# Computed effects of heavy- and light-chain changes in an antibody Fv against a MoaD/ThiS family protein

Target, a MoaD/ThiS family protein from a Sphingobacteriaceae bacterium: MEDIRIDLYGVLAEIAGKQQLIYSNIKDIHSLKKKVNTNFPEMDAYNYIIAINNMIVHENVQIPLGSSIALMPPFSGG

Starting antibody Fv, each chain numbered sequentially: VH: EVQLQQSGPGLVKPSQTLSLTCAISGDSFTNTNVDWNWIRQSPSRGLEWLGRTAYRAMVLNDYAVSVKSRITINPDTSKNQFSLQLNSVTPEDTAVYYCARLYILSRYGIVINAYDVWGQGTMVTVSS VL: QAVVTQPASVSGSPGQSITISCTGTSSKIGNLDYVSWYQQHPGKAPKLIIYETSKRPSGISYRFSGSKSGNTASLTISGLQAEDEANYYCSSDYLPGSFGGGTKVTVL

The predicted pose of the binder on its target:
């Protein structure tokens, strides 16, 4: 099965202790969030922002094979 | 061929701000497979990561805890450059400063995570 | 804080093999996952010689090899040559900037 790389920034990288997560069998944003939040329950408290291929996504969408995925802290406004 | 060219002064007085620039050729700041880094090196500290900037739908920055209160990294996408500012320097900030590209690729079970391109280095002396 | 350690120096005679270790110092790091190695000659920028623990970039001599066991990664230089005299640094993928202290290789 194809692995996906999820890049972590800010407090998310601190929580995970790594800048990247490698998971398999992740087909959509719902599955991605479930996996991340199960492995790192502290992240569930954040409404972190997800980008797929440099585009921020707000809804459950499929994740194309070979996608670049980034999780980032919510914008705080300052 | 990707190259990183550094510029900036090599002598800075204590309490002033150290400022350096790294110009990117052969790649773009917005490349989603890379992070852009500042790393310094001194005899007492060895290689020390200072921070990164990256573009992932927006500019993202992370800084080392040891300098977080004094450091800023700013990209200039129109010039394909990124800069380092380190405020309130002391002689302990004397070092050779490098910019470096961290190449990150995960595909077909392969993960690349390595500093594959380095700038030429800038010796910065902090002295009164 | 995540830290890796290296021996300060290693020496060998021309034609011999030497090995440099890189060991994680905290249980929080766990096993090292992806280790890279850099060679630095005096006055020069570091140069990537091993990525993903054991892979060589194009143009890097087969005399350089990498491996890992548990929490320790190793760089081996076989057929030691005078030009291999340099400092060698490891870096892990656990939090950015986790460089080892460096190992000076001396060719006797």
């Amino acid at each position: 099965m194809e692995d996906i790389r999820i890049d972590l920034y800010g407090v998310l990288a601190e929580i995970a202790g790594k800048q990247q997560l490698i998971y398999s069998n992740i087909k959509d944003i719902h599955s991605l969030k479930k996996k991340v939040n199960t492995n790192f329950p502290e992240m569930d408290a954040y409404n972190y922002i997800i980008a797929i291929n440099n585009m921020i996504v707000h809804e459950n969408v499929q994740i194309p094979l070979g996608s670049s995925i980034a999780l980032m802290p919510p914008f705080s406004g300052g | 061929e990707v190259q990183l060219q550094q510029s900036g002064p090599g002598l800075v007085k204590p309490s002033q701000t150290l400022s350096l620039t790294c110009a990117i050729s052969g790649d773009s700041f917005t490349n989603t497979n890379v992070d852009w880094n500042w790393i310094r090196q001194s005899p007492s500290r060895g290689l020390e990561w200072l921070g990164r900037t990256a573009y992932r739908a927006m500019v993202l920055n992370d800084y080392a805890v040891s300098v977080k209160s004094r450091i800023t990294i700013n990209p200039d996408t129109s010039k394909n450059q990124f800069s380092l500012q380190l405020n309130s320097v002391t002689p302990e900030d004397t070092a050779v400063y490098y910019c470096a590209r961290l190449y990150i690729l995960s595909r077909y079970g392969i993960v690349i995570n390595a500093y594959d391109v380095w700038g030429q280095g800038t010796m910065v002396t902090v002295s009164s | 804080q995540a830290v890796v350690t290296q021996p300060a120096s290693v020496s060998g005679s021309p034609g011999q093999s030497i090995t440099i270790s890189c060991t994680g110092t905290s249980s929080k790091i766990g096993n090292l996952d992806y280790v890279s190695w850099y060679q630095q000659h005096p006055g020069k920028a570091p140069k990537l010689i091993i990525y993903e623990t054991s892979k060589r970039p194009s143009g890097i001599s087969y005399r350089f090899s990498g491996s890992k066991s548990g929490n320790t990664a190793s760089l081996t230089i076989s057929g030691l040559q005078a030009e291999d005299e340099a400092n060698y640094y490891c870096s892990s993928d656990y939090l950015p900037g986790s460089f080892g202290g460096g190992t000076k290789v001396t060719v006797l």

All structures and effects reported here are the expectations of a structure prediction model, not measurements, and real binding may differ.

## Round 1: heavy S106T, heavy Y108D, light L95K

Three changes were made to the starting design. In heavy CDR-H3, S106 packed on target I22 and Y108 on target E2. In light CDR-L3, L95 packed on target G17. Against the template, the triple variant lost on predicted affinity, and the starting design was kept. The variant was not placed with confidence, so its new contacts cannot be read. A likely reason is that D108 brought a negative charge towards acidic E2 while K95 replaced a hydrophobic side chain with a charged one, but the three effects cannot be separated.

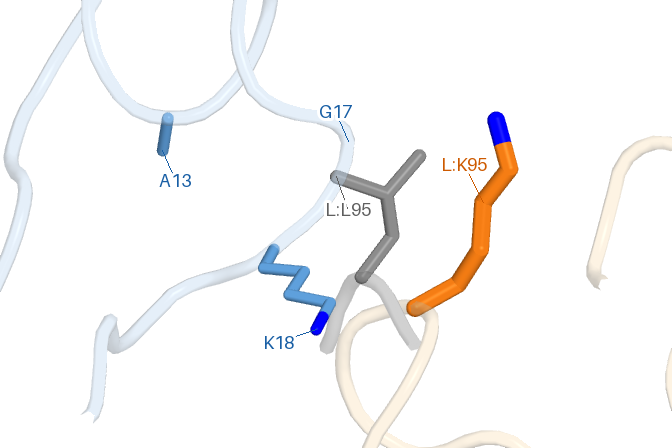
Close-up of light L95K, with the old side chain in gray, the new one in orange and target residues A13, G17 and K18 in blue. These views use one predicted model apiece and draw its polar contacts as dashes; the text counts only contacts that most of the models share.

## Round 2: heavy R52F, heavy L60Y, heavy Y108V

In heavy CDR-H2, the R52 side chain hydrogen-bonded to the backbone of target L8 and packed on target Y9 and Q19, while L60 packed on target Y9 and M72. Y108 again packed on target E2. The predicted binding call for this triple variant was a loss, and a large one, so the template did not change. No reliable pose was available for the new side chains. F52 cannot hydrogen-bond through its side chain, which probably cost the link to L8, though the other two changes may have contributed.

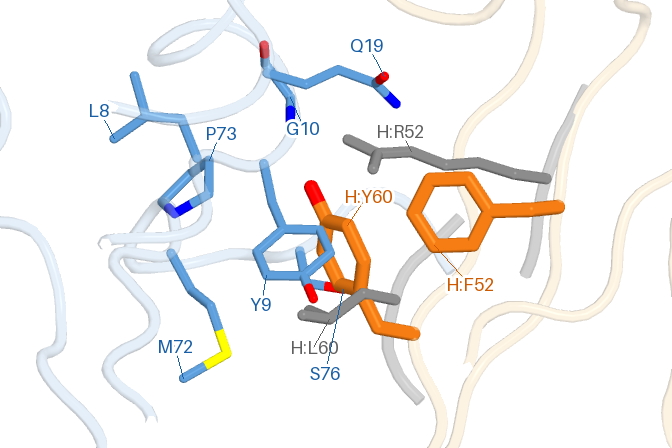
Close-up of heavy L60Y and heavy R52F, with target residues L8, Y9, G10, Q19, M72, P73 and S76.

## Round 3: heavy S106T, heavy I112V, light G30K

S106T returned with two different partners. S106 packed on target I22; heavy I112 in CDR-H3 and light G30 in CDR-L1 had no steady contact with the target. The antibody's predicted grip on the target was tightened by the three changes together, and T106, V112 and light K30 were carried forward. T106 made only a slight contact with target R5, and the other two new residues still made no steady contact. The contacts therefore do not explain the gain, nor show which change produced it.

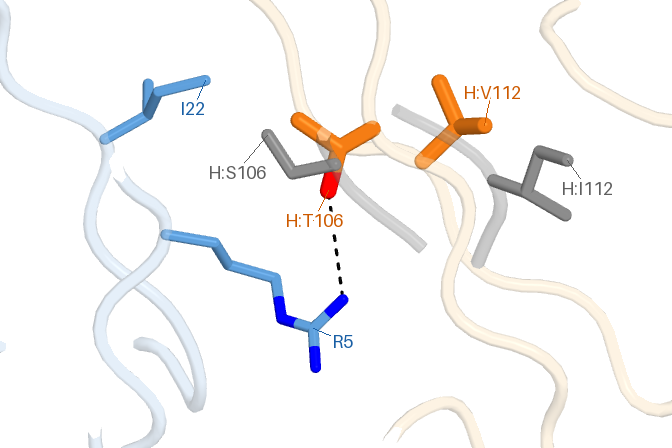
Close-up of heavy S106T and heavy I112V, with target residues R5 and I22.

## Round 4: heavy Y103L, heavy L105M

Both residues lay in heavy CDR-H3, and neither Y103 nor L105 held a steady contact with the target. As far as predicted binding goes, the pair was beneficial, and L103 and M105 joined the template. M105 grazed target R5, while L103 stayed clear of the target. Such thin contacts leave the gain unexplained, and the two changes were not tested apart.

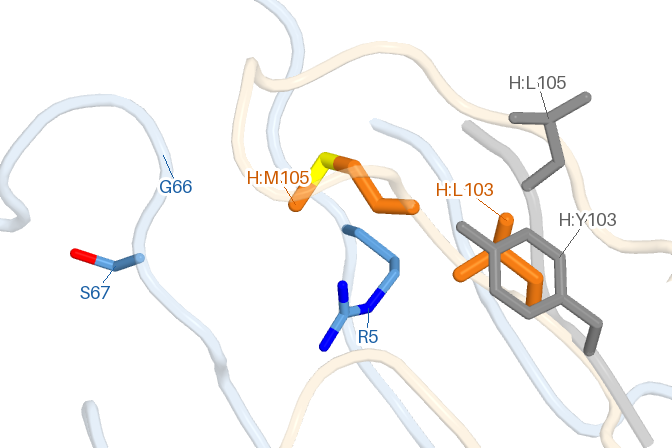
Close-up of heavy L105M and heavy Y103L, with target residues R5, G66 and S67.

## Round 5: heavy A57I, light Y94N, light P96L

Heavy A57 in CDR-H2 made a backbone hydrogen bond to target N54 and packed on N54 and I56. In light CDR-L3, Y94 packed on target K18, while P96 had no steady contact in this template. Predicted binding under the three changes was severely impaired, and all were dropped. The model gave no dependable placement for the variant. The bulkier I57 may have fitted poorly where a small alanine had sat close to the target, but the loss of the Y94 aromatic ring is an equally open explanation.

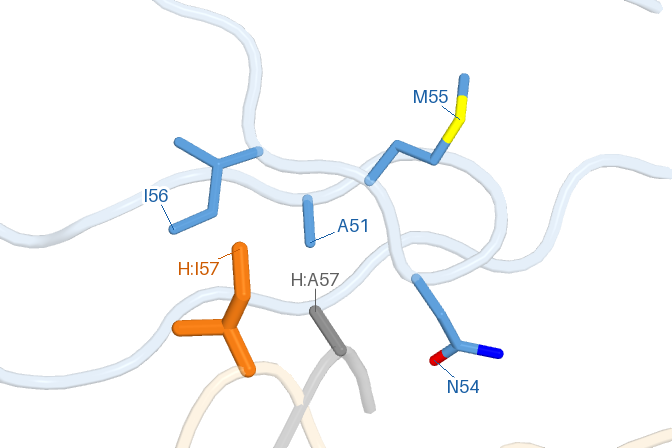
Close-up of heavy A57I, with target residues A51, N54, M55 and I56.

## Round 6: heavy D35V, heavy I104P, light Y94S

Heavy D35 in CDR-H1 hydrogen-bonded to target Y9, heavy I104 in CDR-H3 packed on target R5 and Q20, and light Y94 packed on target K18. Against the template, this variant lost on predicted affinity by a wide margin, and the template stood. V35 only brushed Y9, P104 kept R5 but not Q20, and S94 made slight contact with G17 and K18. Hydrogen bonds from heavy T32 (backbone) and N33 to target R5 also disappeared, although light D33 gained a salt bridge with target K18. Valine's inability to hydrogen-bond through its side chain probably accounts for the lost link to Y9; the overall loss cannot be assigned to one change.

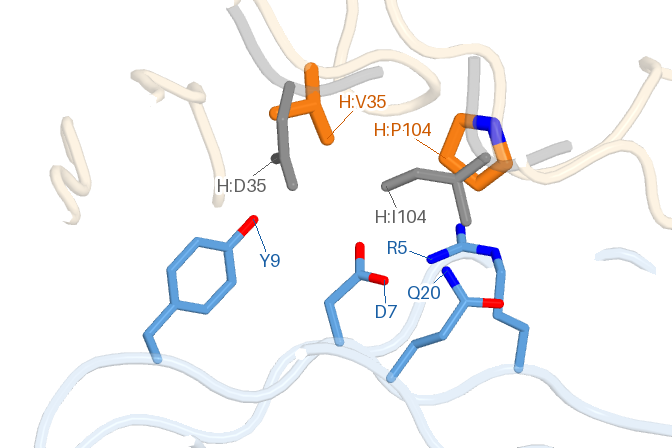
Close-up of heavy I104P and heavy D35V, with target residues R5, D7, Y9 and Q20.

## Round 7: heavy R52Q

This single change replaced the CDR-H2 arginine whose side chain hydrogen-bonded to the backbone of target L8 and packed on target Y9 and Q19. The predicted binding call was a large loss, and R52 was retained. The variant's pose was too uncertain to show what Q52 touched. Glutamine is polar but shorter than arginine and uncharged, so it may not have spanned the same contacts.

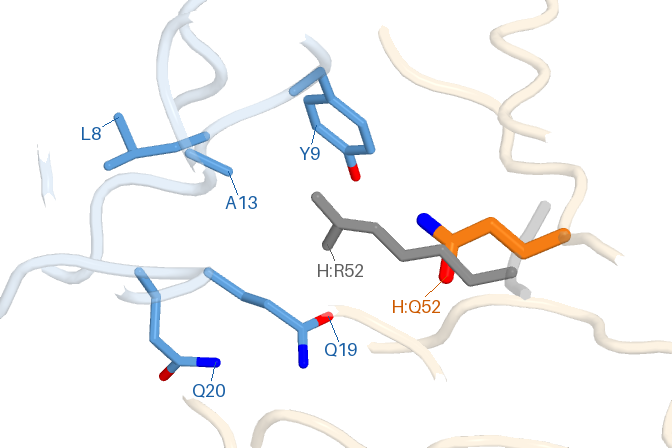
Close-up of heavy R52Q in the round 7 template, with target residues L8, Y9, A13, Q19 and Q20.

## Round 8: heavy A114L

Heavy A114, late in CDR-H3, had no steady contact with the target. The change tightened the antibody's predicted grip, and L114 entered the template. L114 did not touch the target either. Elsewhere, heavy R52 gained a hydrogen bond to target Q19, heavy G109 a backbone hydrogen bond to target D3, and heavy V111 packing on target R5. In exchange, the backbone bond from heavy T32 to target S68 and the contacts of light D93 with target K18, including a salt bridge, were lost. The effect was presumably indirect, with the larger hydrophobic side chain perhaps supporting the loop from within the antibody.

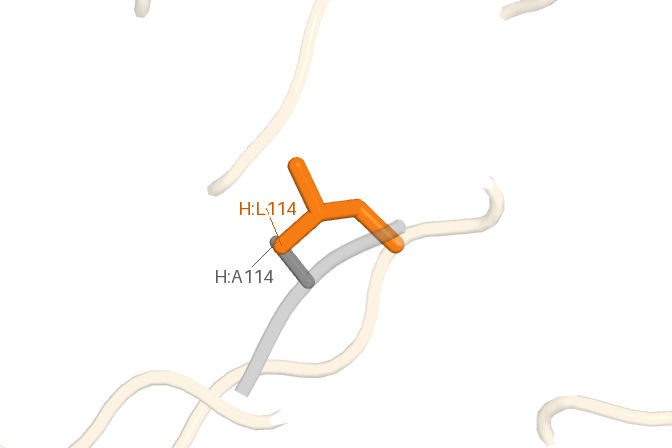
Close-up of heavy A114L, where no target residue is close enough to be drawn.

## Round 9: heavy A54Y, heavy G109P

Heavy A54 in CDR-H2 packed on target Y9, and heavy G109 in CDR-H3 made the backbone hydrogen bond to target D3. As far as predicted binding goes, the pair was strongly detrimental, and neither change was kept. Y54 still packed on Y9, but P109 only skimmed target I22 and the bond to D3 was gone. Heavy R52 lost its bond to the L8 backbone and its packing on Q19, and heavy M58 lost its packing on target M72. New packing by heavy Y108 on D3 and I22, and by light Y94 on G17, did not offset this. The bulk of Y54 may have disturbed its neighbors, but P109 could equally be responsible.

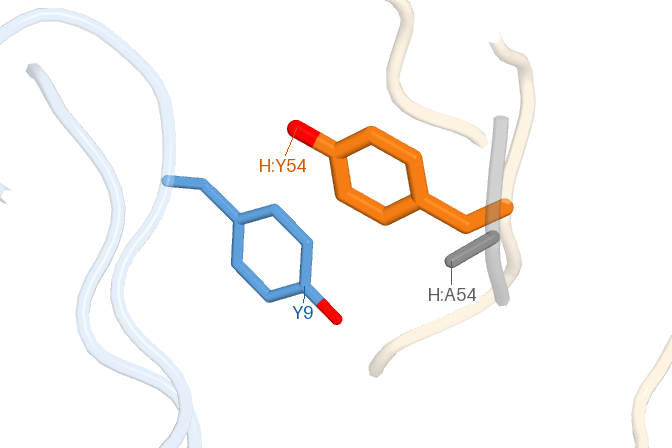
Close-up of heavy A54Y, with target residue Y9.

## Round 10: heavy R56W

Heavy R56 in CDR-H2 formed a salt bridge with target D7 and packed on target Y9 and A70, despite lying close to the like-charged target R5. Predicted binding under R56W was severely impaired, so R56 remained. W56 touched more of the target, packing on D7, Y9, A51, S68, I69 and A70 and hydrogen-bonding to Y9. Nearby, heavy Y55 lost its packing on target N54, and A57 lost its backbone bond to the same residue. The likeliest reason is that uncharged tryptophan could not replace the salt bridge with D7, even with the wider packing.

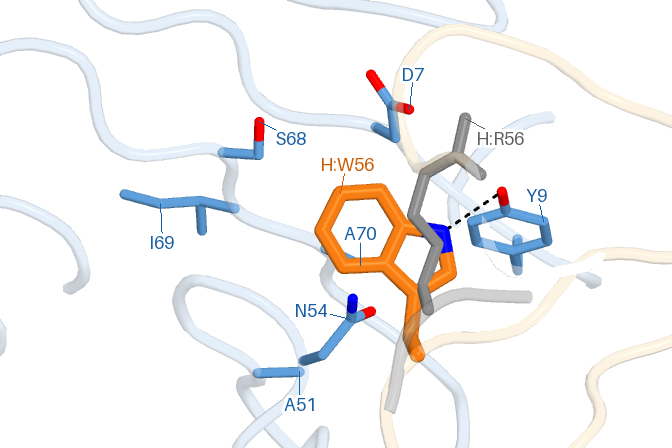
Close-up of heavy R56W, with target residues D7, Y9, A51, N54, S68, I69 and A70.

## Round 11: heavy R52Q

R52Q was tested again, now in the template carrying L114. Here R52 hydrogen-bonded to the L8 backbone and to target Q19, and packed on Y9 and Q19. Against this template, the variant lost on predicted affinity, and R52 stayed. This time the pose was readable: Q52 only lightly touched Y9 and Q19, and heavy D62 lost its side-chain bond to the backbone of target G10. The shorter, uncharged side chain again offers a plausible reason.

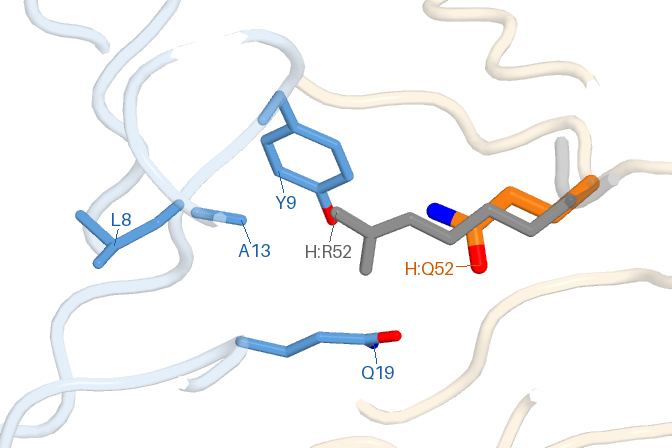
Close-up of heavy R52Q in the L114 template, with target residues L8, Y9, A13 and Q19.

## Round 12: heavy L114F

L114 had made no steady contact with the target. The predicted binding call for L114F was a gain, and F114 replaced L114 in the template. F114 also stayed away from the target, while heavy T106 gained packing on target I22 and light Y94 on target G17. As with A114L, a larger hydrophobic side chain may have helped indirectly, though the contacts do not prove it.

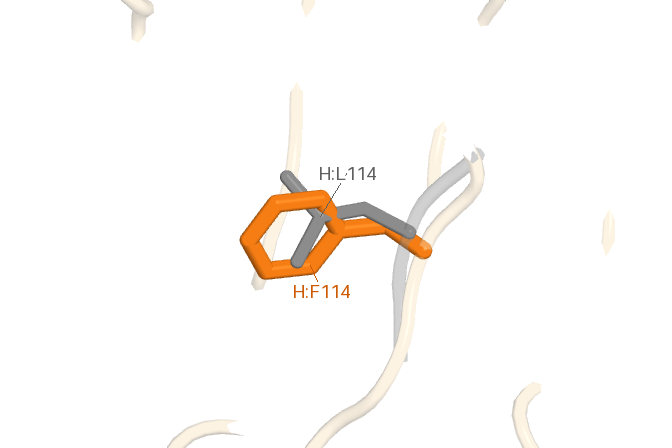
Close-up of heavy L114F, where no target residue is close enough to be drawn.

## Round 13: heavy Y55G

Heavy Y55 in CDR-H2 packed on target N54. Y55G greatly loosened the antibody's predicted grip, and the tyrosine was kept. No trustworthy pose was obtained for the variant. Glycine has no side chain to pack on N54, which is the simplest explanation.

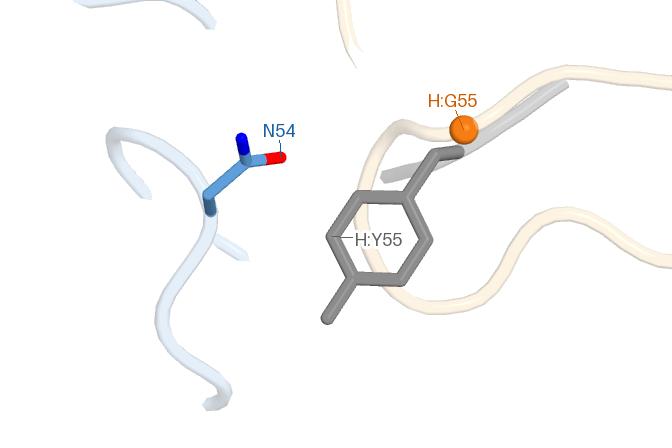
Close-up of heavy Y55G laid onto the earlier design's pose, with target residue N54.

## Round 14: heavy R56I, light Y94A

In this template, heavy R56 held its salt bridge with target D7, hydrogen-bonded to target Y9 and packed on Y9 and A70, still near R5. Light Y94 packed on target G17. As far as predicted binding goes, the double change was strongly detrimental, and both original residues stayed. The new side chains could not be placed reliably. Isoleucine cannot form a salt bridge with D7, a probable cause, but the loss of the Y94 ring was not tested separately.

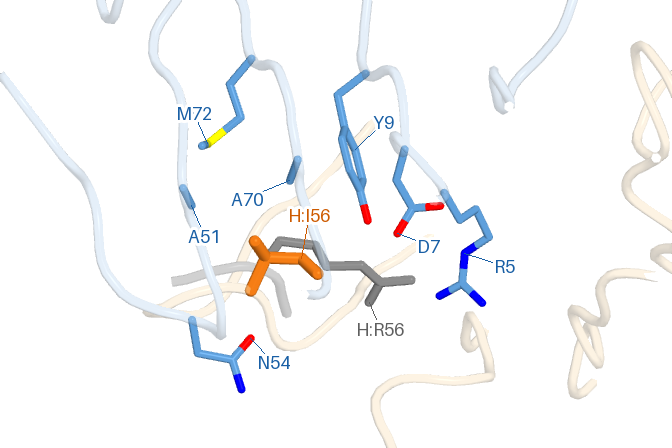
Close-up of heavy R56I, with target residues R5, D7, Y9, A51, N54, A70 and M72.

## Round 15: heavy R52Q, heavy R56K

R52 hydrogen-bonded to the L8 backbone and packed on target Y9; R56 had the contacts described in the previous round. Predicted binding under the pair was impaired, and neither change was adopted. K56 preserved the salt bridge with D7, the hydrogen bond to Y9 and the packing on Y9 and A70. Q52 made only slight contact with Y9 and Q19, and heavy T106 lost its packing on I22. The weakness therefore probably lay more with Q52, although K56 was never tested alone.

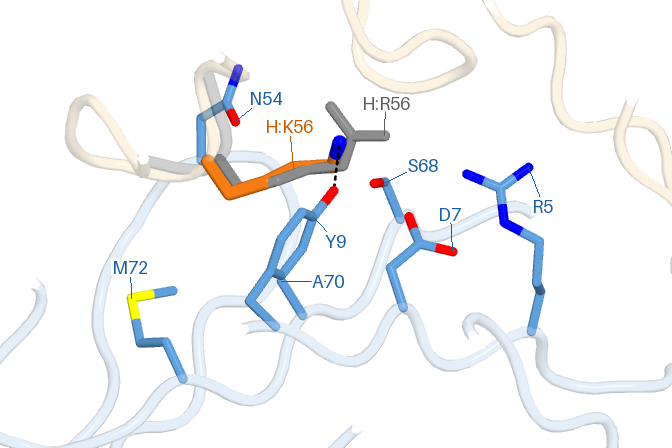
Close-up of heavy R56K, with target residues R5, D7, Y9, N54, S68, A70 and M72.

## Round 16: heavy T32Q, heavy V111L, light D33T

Heavy T32 in CDR-H1 made a backbone hydrogen bond to target R5, heavy V111 in CDR-H3 packed on target R5, Q20 and I22, and light D33 in CDR-L1 formed a salt bridge with target K18. Against the template, the triple variant lost heavily on predicted affinity and was set aside. Q32 kept the backbone bond and added packing on target N53 and N54 and a side-chain bond to the N54 backbone. L111 kept all its contacts. T33 had no steady contact, and light Y94 lost its packing on G17. The missing charge pair with K18 is the clearest deficit, but the other changes cannot be excluded.

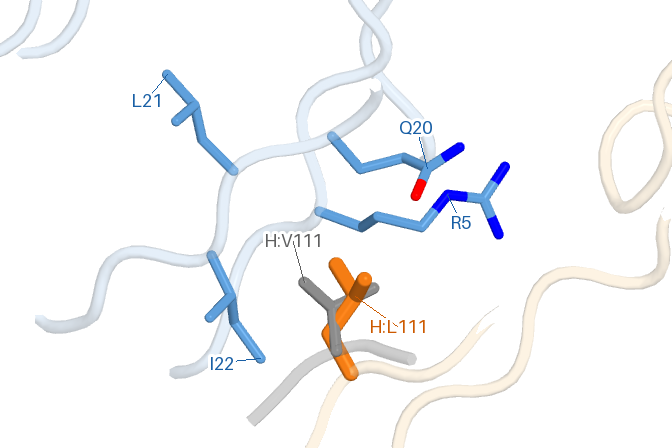
Close-up of heavy V111L, with target residues R5, Q20, L21 and I22.

## Round 17: light L95D

Light L95 in CDR-L3 packed on target G17. The predicted binding call for L95D was a large loss, and L95 was retained. D95 made no steady contact, and the light-chain contacts of D33 with K18 and Y94 with G17 were also lost. Heavy T32 gained a hydrogen bond to target S68 and packing on it, without compensating. Replacing a hydrophobic side chain with a charged one probably removed useful packing at G17.

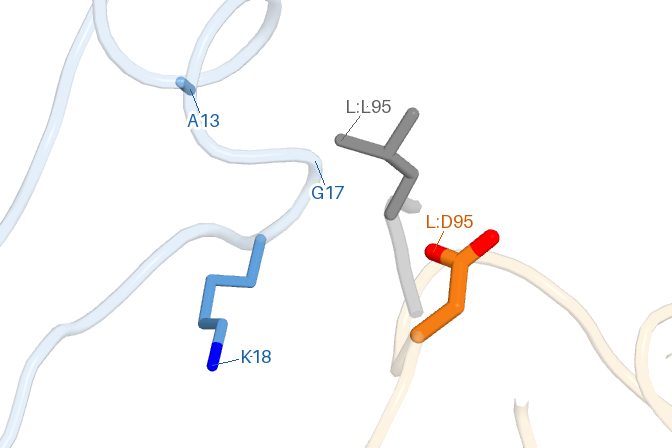
Close-up of light L95D, with target residues A13, G17 and K18.

## Final design

The best design was the template set in round 12, carrying heavy L103, M105, T106, V112 and F114 and light K30. Its predicted affinity was far better than that of the starting antibody.

Final antibody Fv: VH: EVQLQQSGPGLVKPSQTLSLTCAISGDSFTNTNVDWNWIRQSPSRGLEWLGRTAYRAMVLNDYAVSVKSRITINPDTSKNQFSLQLNSVTPEDTAVYYCARLLIMTRYGIVVNFYDVWGQGTMVTVSS VL: QAVVTQPASVSGSPGQSITISCTGTSSKIKNLDYVSWYQQHPGKAPKLIIYETSKRPSGISYRFSGSKSGNTASLTISGLQAEDEANYYCSSDYLPGSFGGGTKVTVL

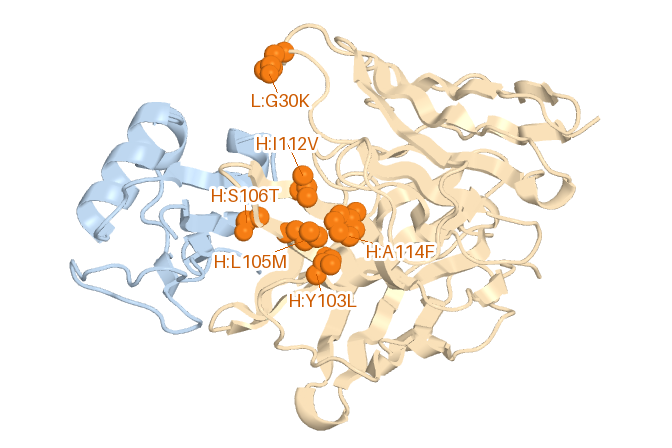
The whole final complex, with the target in pale blue, the binder in pale orange and the side chains that differ from the start as orange spheres.

## What this target wants from a binder

The predictions favor a heavy-chain CDR-H2 that combines charge with close packing. Position 52 favors arginine, which reaches the L8 backbone and Y9; glutamine lost both times it was tested alone. Position 56 favors a positive charge to pair with target D7. Tryptophan lost alone despite broad packing, and lysine kept the contacts but was tested only beside R52Q. Position 55 favors tyrosine against N54, and glycine there is best avoided. The small alanines at 54 and 57 appear worth keeping, though larger replacements were tried only in combinations.

In CDR-H1 and CDR-H3, D35 bonds to Y9, while I104, T106 and V111 pack around R5, Q20 and I22. Evidence on these positions comes only from grouped changes. Position 114 favors a large hydrophobic residue: leucine improved on alanine, and phenylalanine on leucine, without touching the target.

On the light chain, position 95 favors a hydrophobic side chain against G17. Aspartate lost alone, and lysine lost in a group. An aromatic residue at 94 and an acid at 33, facing K18, also look preferable, but their replacements were never isolated. Overall, the predictions advise against giving up the charge pairs with D7 and K18 for extra packing, and against placing charge where the binder packs on G17.